# Nanobody mutations at the surface of FadD13

The nanobody covered a patch of the actinomycete long-chain-fatty-acid–CoA ligase FadD13 made up of a hydrophobic strand, a neighbouring acidic loop, the edge of a helix and part of the C-terminal tail. All structures and outcomes described here came from computational prediction rather than measurement, and real binding may differ.

Target: MYIAGREDDMIVSGGENVFATEVENVLAHHPAIADVGVIGVPDNEFGQRLRAYIQPRDDVAAPTPDEVKAFVRERLERYKTPRDVVFVNSLPRNPTGKLLRSRLHQFDETTTPSAAPPGLAAGGKPE

Starting nanobody: QVQLQESGGGLVAAGGSLRLSCAASGNINNFLYMGWYRQAPGKERELVASIFNKRRLNYADSVKGRFTISRDNAKNTVYLAMASLKPEDTAVYYCAAAVARVTDYDNVDLSELDYWGQGTQVTVSS

Modelled complex:
């Protein structure tokens, strides 16, 4: 059972409270976005910063990160604008359609050693 | 799990053409990003051309107008058509893919690429 509410989807960024669902609902109206999830991630300056995971639609050109940010900035207070935009091929949802926020950060845990060809400077393929 | 295999490299005179192929063992419709990279001797690996989310194409400035990236979903293959080849195009060319996640699709961090091919040599003689 998911706690419907605050701790799952409230983010404190720079001393401001931001509900993840408020940002998600705005972005869900973007014509090039198929699905969206928002979480707070640790930030040295703000405590947390907002990260938006964007599943782009297949039938139109994907938005740029700046277009995603602008769409929020035009509709919500500036502090509610995601600082990070991450494109994903799908979002983790349960059978009832509820976003599994605890699984979103797994997209960012891909830094295991890679089988990349020799000469790759950055230490290999993410996992 | 996913394997990428390049083919089509070889030796070609300056001004000539080649077409590289990258065959995938998985369904390329599930890939968020596919790209061609190259590495010349003594140089760092660099982006040549890419496709993000099937529709967003990107090219390095050095190849714009000469190279064309394309995909064939039925064959699970991505192509790099190279025309007007120059000696400075000499390199090992690699196909790469990111399946689940990309942050900046015009400047993909190499650590975000889940799969790499073995590479195919292109040598352009003067």
């Amino acid at each position: 059972m998911y706690i419907a509410g605050r701790e799952d989807d409230m983010i404190v960024s720079g001393g401001e409270n931001v509900f993840a669902t408020e940002v998600e609902n705005v972005l869900a109206h973007h014509p090039a976005i198929a699905d969206v999830g928002v979480i707070g991630v640790p930030d040295n300056e703000f405590g947390q910063r907002l990260r938006a995971y964007i599943q782009p639609r297949d039938d139109v050109a994907a938005p740029t990160p700046d277009e995603v940010k602008a769409f929020v900035r035009e509709r919500l207070e500036r502090y509610k604008t995601p600082r990070d935009v991450v494109f994903v091929n799908s979002l983790p949802r349960n059978p009832t359609g509820k976003l599994l926020r605890s699984r979103l950060h797994q997209f960012d845990e891909t830094t295991t050693p890679s089988a990349a060809p020799p000469g790759l400077a950055a230490g290999g393929k993410p996992e | 799990q996913v394997q990428l295999q390049e083919s089509g490299g070889g030796l070609v005179a300056a001004g000539g053409s080649l077409r590289l192929s990258c065959a995938a063992s998985g369904n390329i419709n599930n890939f968020l990003y596919m790209g061609w990279y190259r590495q010349a001797p003594g140089k760092e690996r660099e982006l040549v051309a890419s496709i993000f989310n099937k529709r967003r194409l990107n090219y390095a400035d050095s190849v714009k107008g000469r190279f064309t990236i394309s995909r064939d979903n039925a064959k699970n293959t991505v192509y790099l058509a190279m025309a007007s080849l120059k000696p400075e195009d000499t390199a090992v060319y690699y196909c790469a893919a990111a399946v689940a996640r990309v942050t900046d699709y015009d400047n993909v961090d190499l650590s975000e690429l889940d799969y790499w091919g073995q590479g195919t040599q292109v040598t352009v003689s003067s």

Residues are numbered sequentially along each chain, without an antibody numbering scheme. Each mutant was built on and compared with the current lead, initially the starting nanobody.

## CDR2 and CDR3 along the acidic loop

Asparagine in place of Arg55, in CDR2, was predicted to improve binding. The arginine had hydrogen-bonded to the backbone of target Asp58 and rested against Asp59 and Val60. In a shifted pose, asparagine bonded to the backbone of both Asp58 and Val60, suggesting that a short amide suited this loop better than a long cation. This mutant became the current lead.

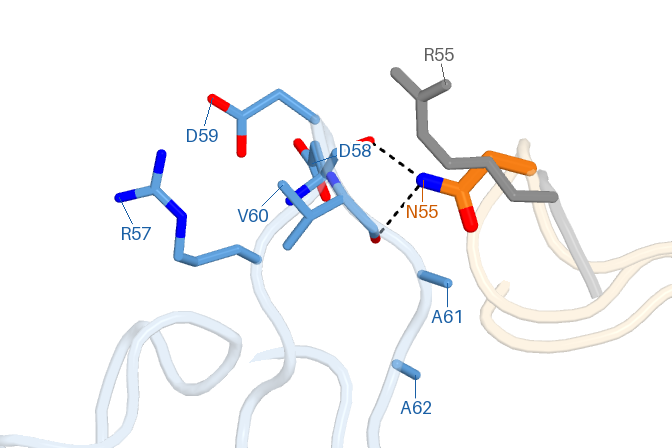
Asparagine (orange) in place of Arg55 (gray), beside target residues Arg57 to Ala62 (blue). Only one of the repeated predictions is pictured each time, with dashes for its possible hydrogen bonds; only those that persist from model to model count as bonds in the text.

Predicted affinity went up with threonine in place of Val99 and methionine in place of Tyr105, both in CDR3. Position 99 lost its backbone hydrogen bond to target Asn89, as did its neighbour Ala100. Methionine gave up the tyrosine's bonds to the backbone of target Pro63 and Thr64 but still lay against Thr64 and Phe87. These losses did not explain the gain. Both mutations were carried forward.

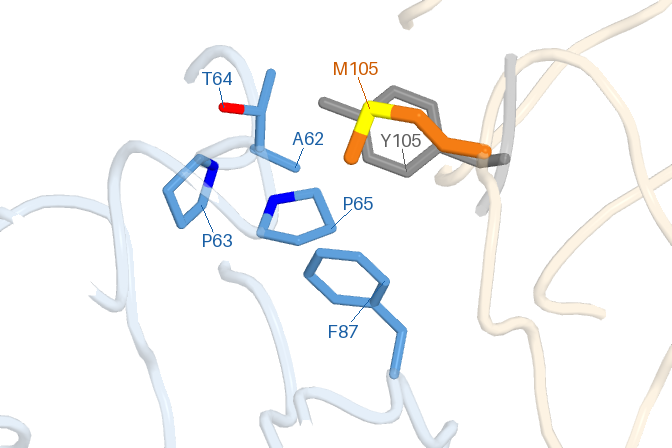
Methionine in place of Tyr105, near target Pro63, Thr64 and Phe87.

## CDR3 at the helix and tail

With tyrosine in place of Ser111 and phenylalanine in place of Leu113, the modelled complex showed greatly impaired binding. Ser111 had only grazed target Thr111, Leu113 had no stable contact, and neither aromatic replacement found a partner. The pose moved and binder Asn30 lost its backbone bond to target Asn89, perhaps because the added bulk reshaped CDR3.

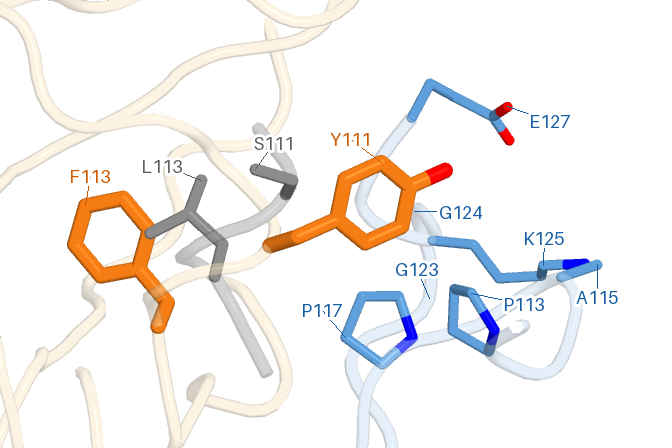
Tyrosine and phenylalanine in place of Ser111 and Leu113, near target Pro113, Ala115 and Pro117.

Aspartate in place of Asn30 (CDR1), together with tyrosine in place of Arg101 (CDR3), was expected to impair binding. Position 30 kept its backbone bond to target Asn89. Tyrosine still touched target Val86, but the pose shifted, and the arginine's salt bridge to Asp108 and hydrogen bond to the Phe107 backbone were gone. The current lead was retained.

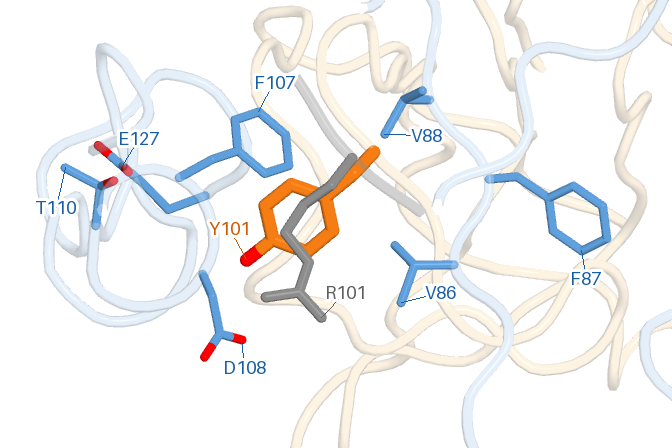
Tyrosine in place of Arg101, near target Val86, Phe107 and Asp108.

Predicted affinity for the mutant with serine in place of Glu112 went down. Neither side chain contacted the target consistently, and binder Leu32 actually gained packing against target Pro56 and Phe87, so the contacts left the decline unexplained.

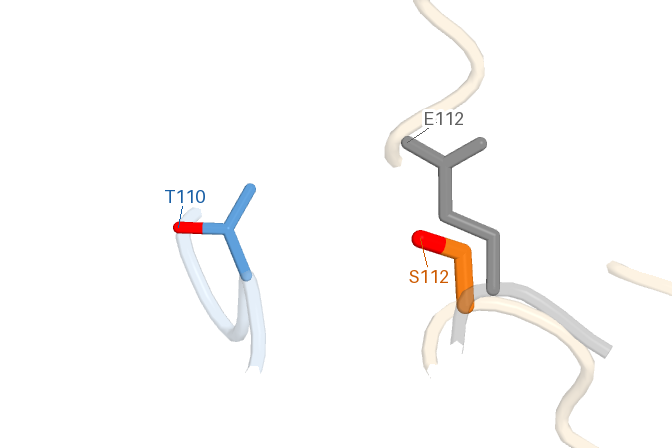
Serine in place of Glu112, near target Thr110.

Following the introduction of asparagine in place of Ser111 and valine in place of Asp114, computed binding weakened. Position 111 lost its faint contact with the tail. Where the aspartate had merely brushed target Ser114, valine formed a backbone-to-backbone bond with it and packed against target Thr111. Closer contact with this presumably flexible tail brought no net benefit.

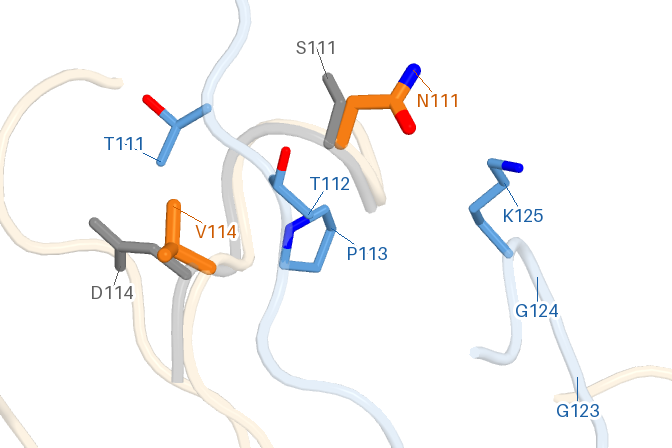
Valine and asparagine in place of Asp114 and Ser111, near target Thr111, Thr112 and Pro113.

## CDR1 and CDR2 between strand and loop

Tryptophan in place of Leu32 (CDR1), with leucine in place of Asn53 (CDR2), was predicted to impair binding severely. Leu32 had sat against target Val88 and Asn89, while Asn53 had touched Pro56 and hydrogen-bonded to the Arg57 backbone. The mutant could not be placed reliably on the target. Either the indole's bulk or the missing amide could have been responsible.

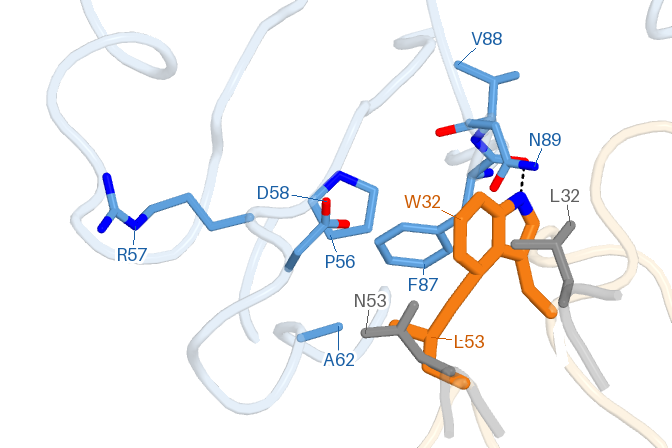
Tryptophan and leucine in place of Leu32 and Asn53, near target Pro56, Arg57, Val88 and Asn89.

Predicted affinity fell with tyrosine in place of Asn55 and serine in place of Asp114. Tyrosine lay across target Asp59, Val60 and Ala61 but lacked the asparagine's hydrogen bonds, and serine only skimmed the tail. The result was consistent with a preference for a small polar residue at position 55, although the mutations were not separated.

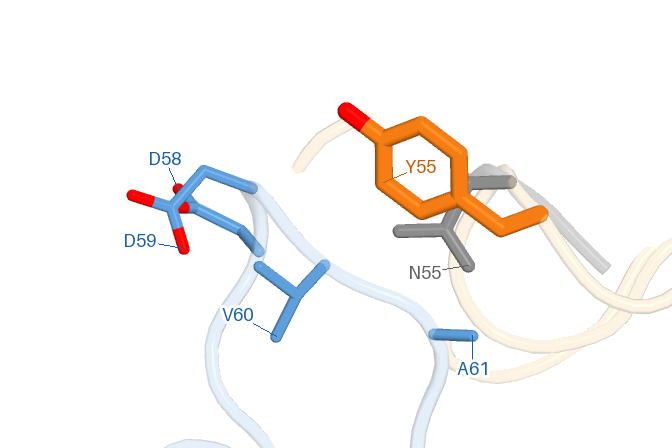
Tyrosine in place of Asn55, beside target Asp58 to Ala61.

## The Val86–Asn89 segment and its surroundings

With tyrosine in place of Arg101 as the only mutation, the modelled complex showed greatly impaired binding. Contact with target Val86 survived, but the links to Phe107 and Asp108 did not, and the pose shifted. The positively charged guanidinium group therefore appeared to anchor CDR3 to the helix in a way a neutral ring could not.

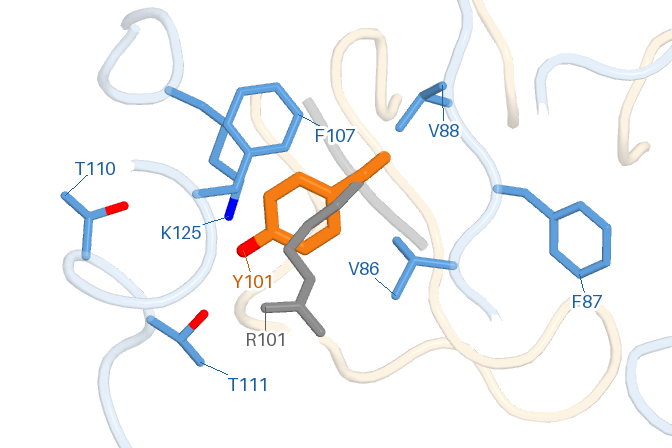
Tyrosine in place of Arg101, near target Val86, Phe87 and Phe107.

Tyrosine in place of Asn30, combined with leucine in place of Val102, was expected to weaken binding greatly. Tyrosine exchanged a backbone bond to target Asn89 for packing against it, while position 102 kept its backbone pairing with Phe87. Binder Thr99 and Ala100 gained bonds to Asn89, but the pose moved and binder Asn53 left target Pro56. Either enlarged side chain may have forced this rearrangement.

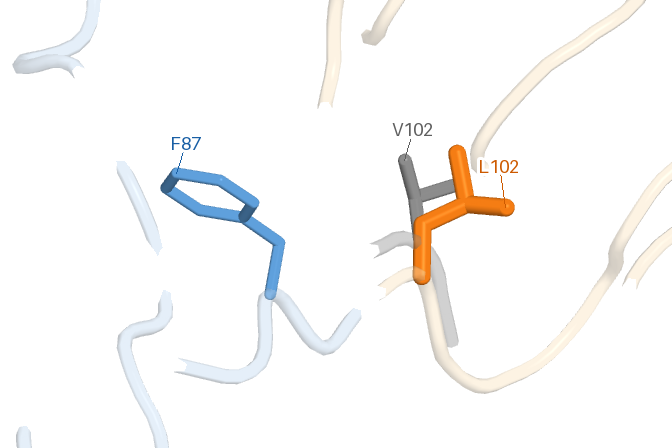
Leucine in place of Val102, beside target Phe87.

Predicted affinity for the mutant with phenylalanine in place of Leu32 went down. The ring reached target Pro56 and Phe87 in addition to Val88 and Asn89, and CDR3 gained backbone bonds to Asn89, although binder Lys54 lost its packing against target Asp58. Broader contact evidently did not mean a better fit, possibly because the ring was too large.

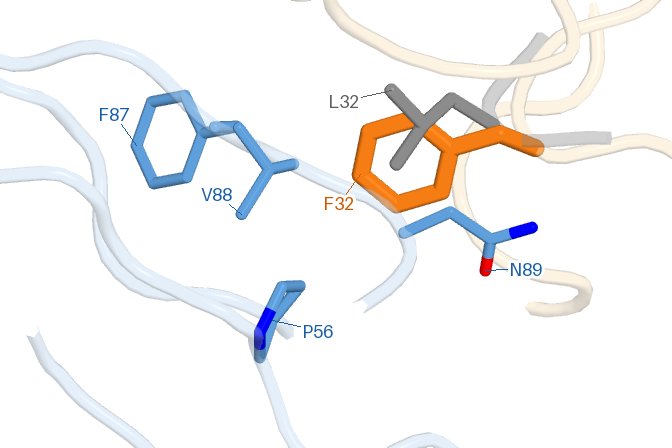
Phenylalanine in place of Leu32, near target Pro56, Phe87, Val88 and Asn89.

After the return to tyrosine in place of Met105, computed binding was weaker. Both residues packed against target Thr64 and Phe87, and CDR2 even regained contact with Ala62. This reversion isolated a preference for methionine that the contacts did not explain; its flexible side chain may simply have fitted more easily.

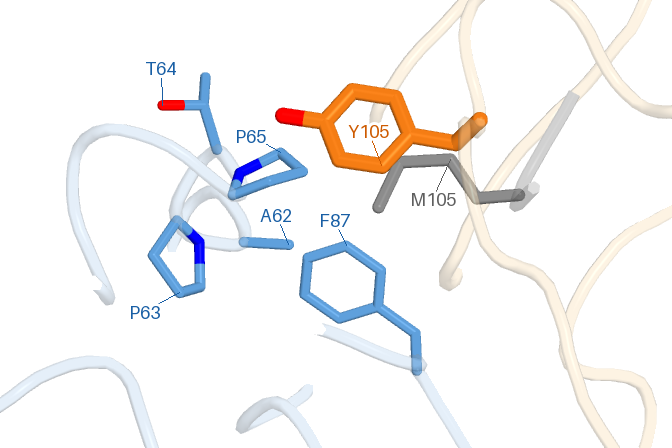
Tyrosine in place of Met105, near target Thr64, Pro65 and Phe87.

Phenylalanine in place of Leu32, paired with aspartate in place of Asn107 (CDR3), was predicted to impair binding severely. No dependable binding geometry emerged. Asn107 had made no lasting target contact, yet phenylalanine alone had been less damaging, so the added negative charge may have acted indirectly.

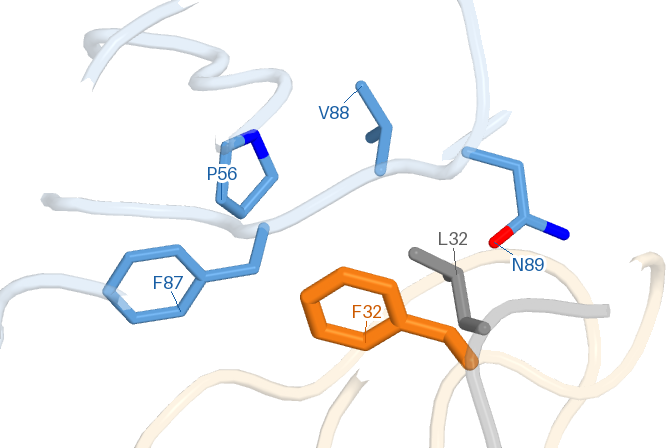
Phenylalanine in place of Leu32, near target Pro56 and Phe87 to Asn89.

Predicted affinity dropped with valine in place of Arg101 and asparagine in place of Asp104. Position 104 stayed clear of the target. Valine lost the arginine's contacts with target Val86, Phe107 and Asp108 and, in a shifted pose, took over the backbone pairing with Phe87 from binder Val102. The missing helix anchor was again the likely cause.

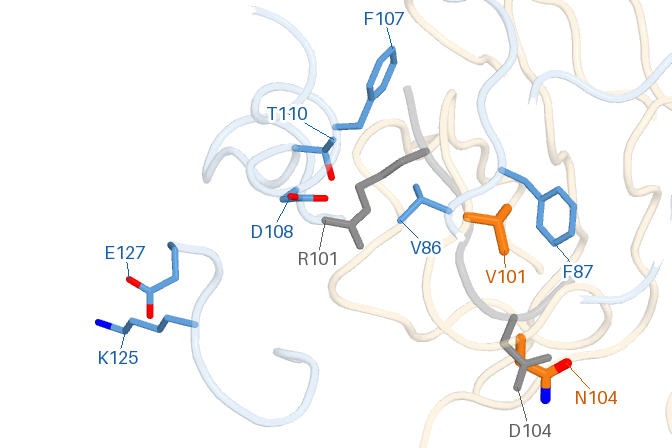
Valine and asparagine in place of Arg101 and Asp104, near target Val86, Phe87, Phe107 and Asp108.

With isoleucine in place of Met34 (CDR1) and glycine in place of Ala100 (CDR3), the complex showed a gain in predicted binding. Position 34 had no steady target contact before or after, and glycine, like alanine, only brushed target Phe87 to Asn89 and Phe107. Binder Leu32 traded contact with Asn89 for the more hydrophobic Phe87. The effect may have been conformational, and neither mutation could be credited alone. Both entered the current lead.

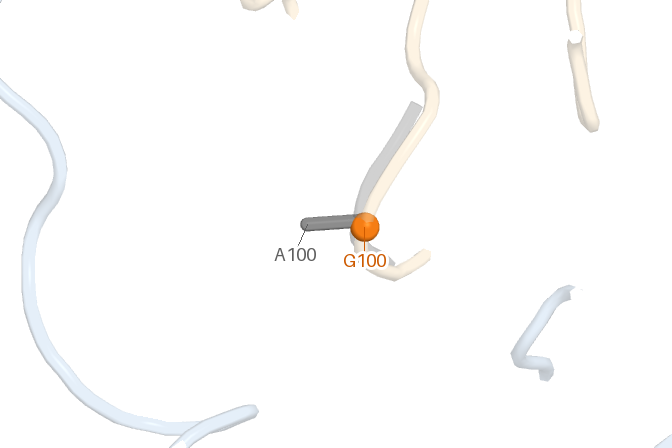
Glycine in place of Ala100, with no target residue close enough to be drawn.

Alanine in place of Leu32 was predicted to cause a large loss of binding. Leucine had rested on target Phe87 and Val88, and without it the nanobody had no reliable placement. A methyl group was presumably too short to cover this hydrophobic patch. The current lead was kept.

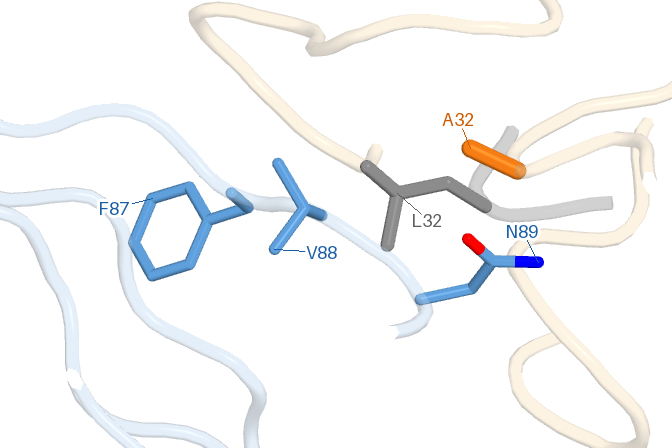
Alanine in place of Leu32, near target Phe87, Val88 and Asn89.

## The interface as a whole

The best design carried Ile34, Asn55, Thr99, Gly100 and Met105. It was predicted to bind far better than the starting nanobody, with a confidently modelled interface.

Final nanobody: QVQLQESGGGLVAAGGSLRLSCAASGNINNFLYIGWYRQAPGKERELVASIFNKNRLNYADSVKGRFTISRDNAKNTVYLAMASLKPEDTAVYYCAAATGRVTDMDNVDLSELDYWGQGTQVTVSS

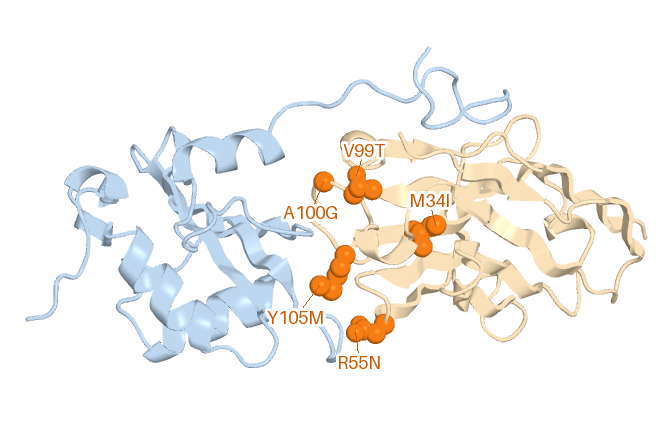
The final complex, with the target pale blue, the binder pale orange and side chains that differ from the start as orange spheres.

The predictions favored a binder centred on target Phe87, with a medium-sized aliphatic residue at binder position 32, flexible methionine at 105, packing from Phe52 and backbone pairing from Val102. At the helix they favored arginine at 101, bridging to target Asp108 despite the like charge of nearby target Arg51. Along the acidic loop, the preferred design used short amides at 53 and 55 to bond to the target backbone, and Lys54 to pair with target Asp58.

The predictions argued against enlarging or truncating Leu32, removing the charge at 101, or placing tyrosine at 105. Mutants altered at binder positions 111 to 114 also fared worse, even when they gained contact with the tail.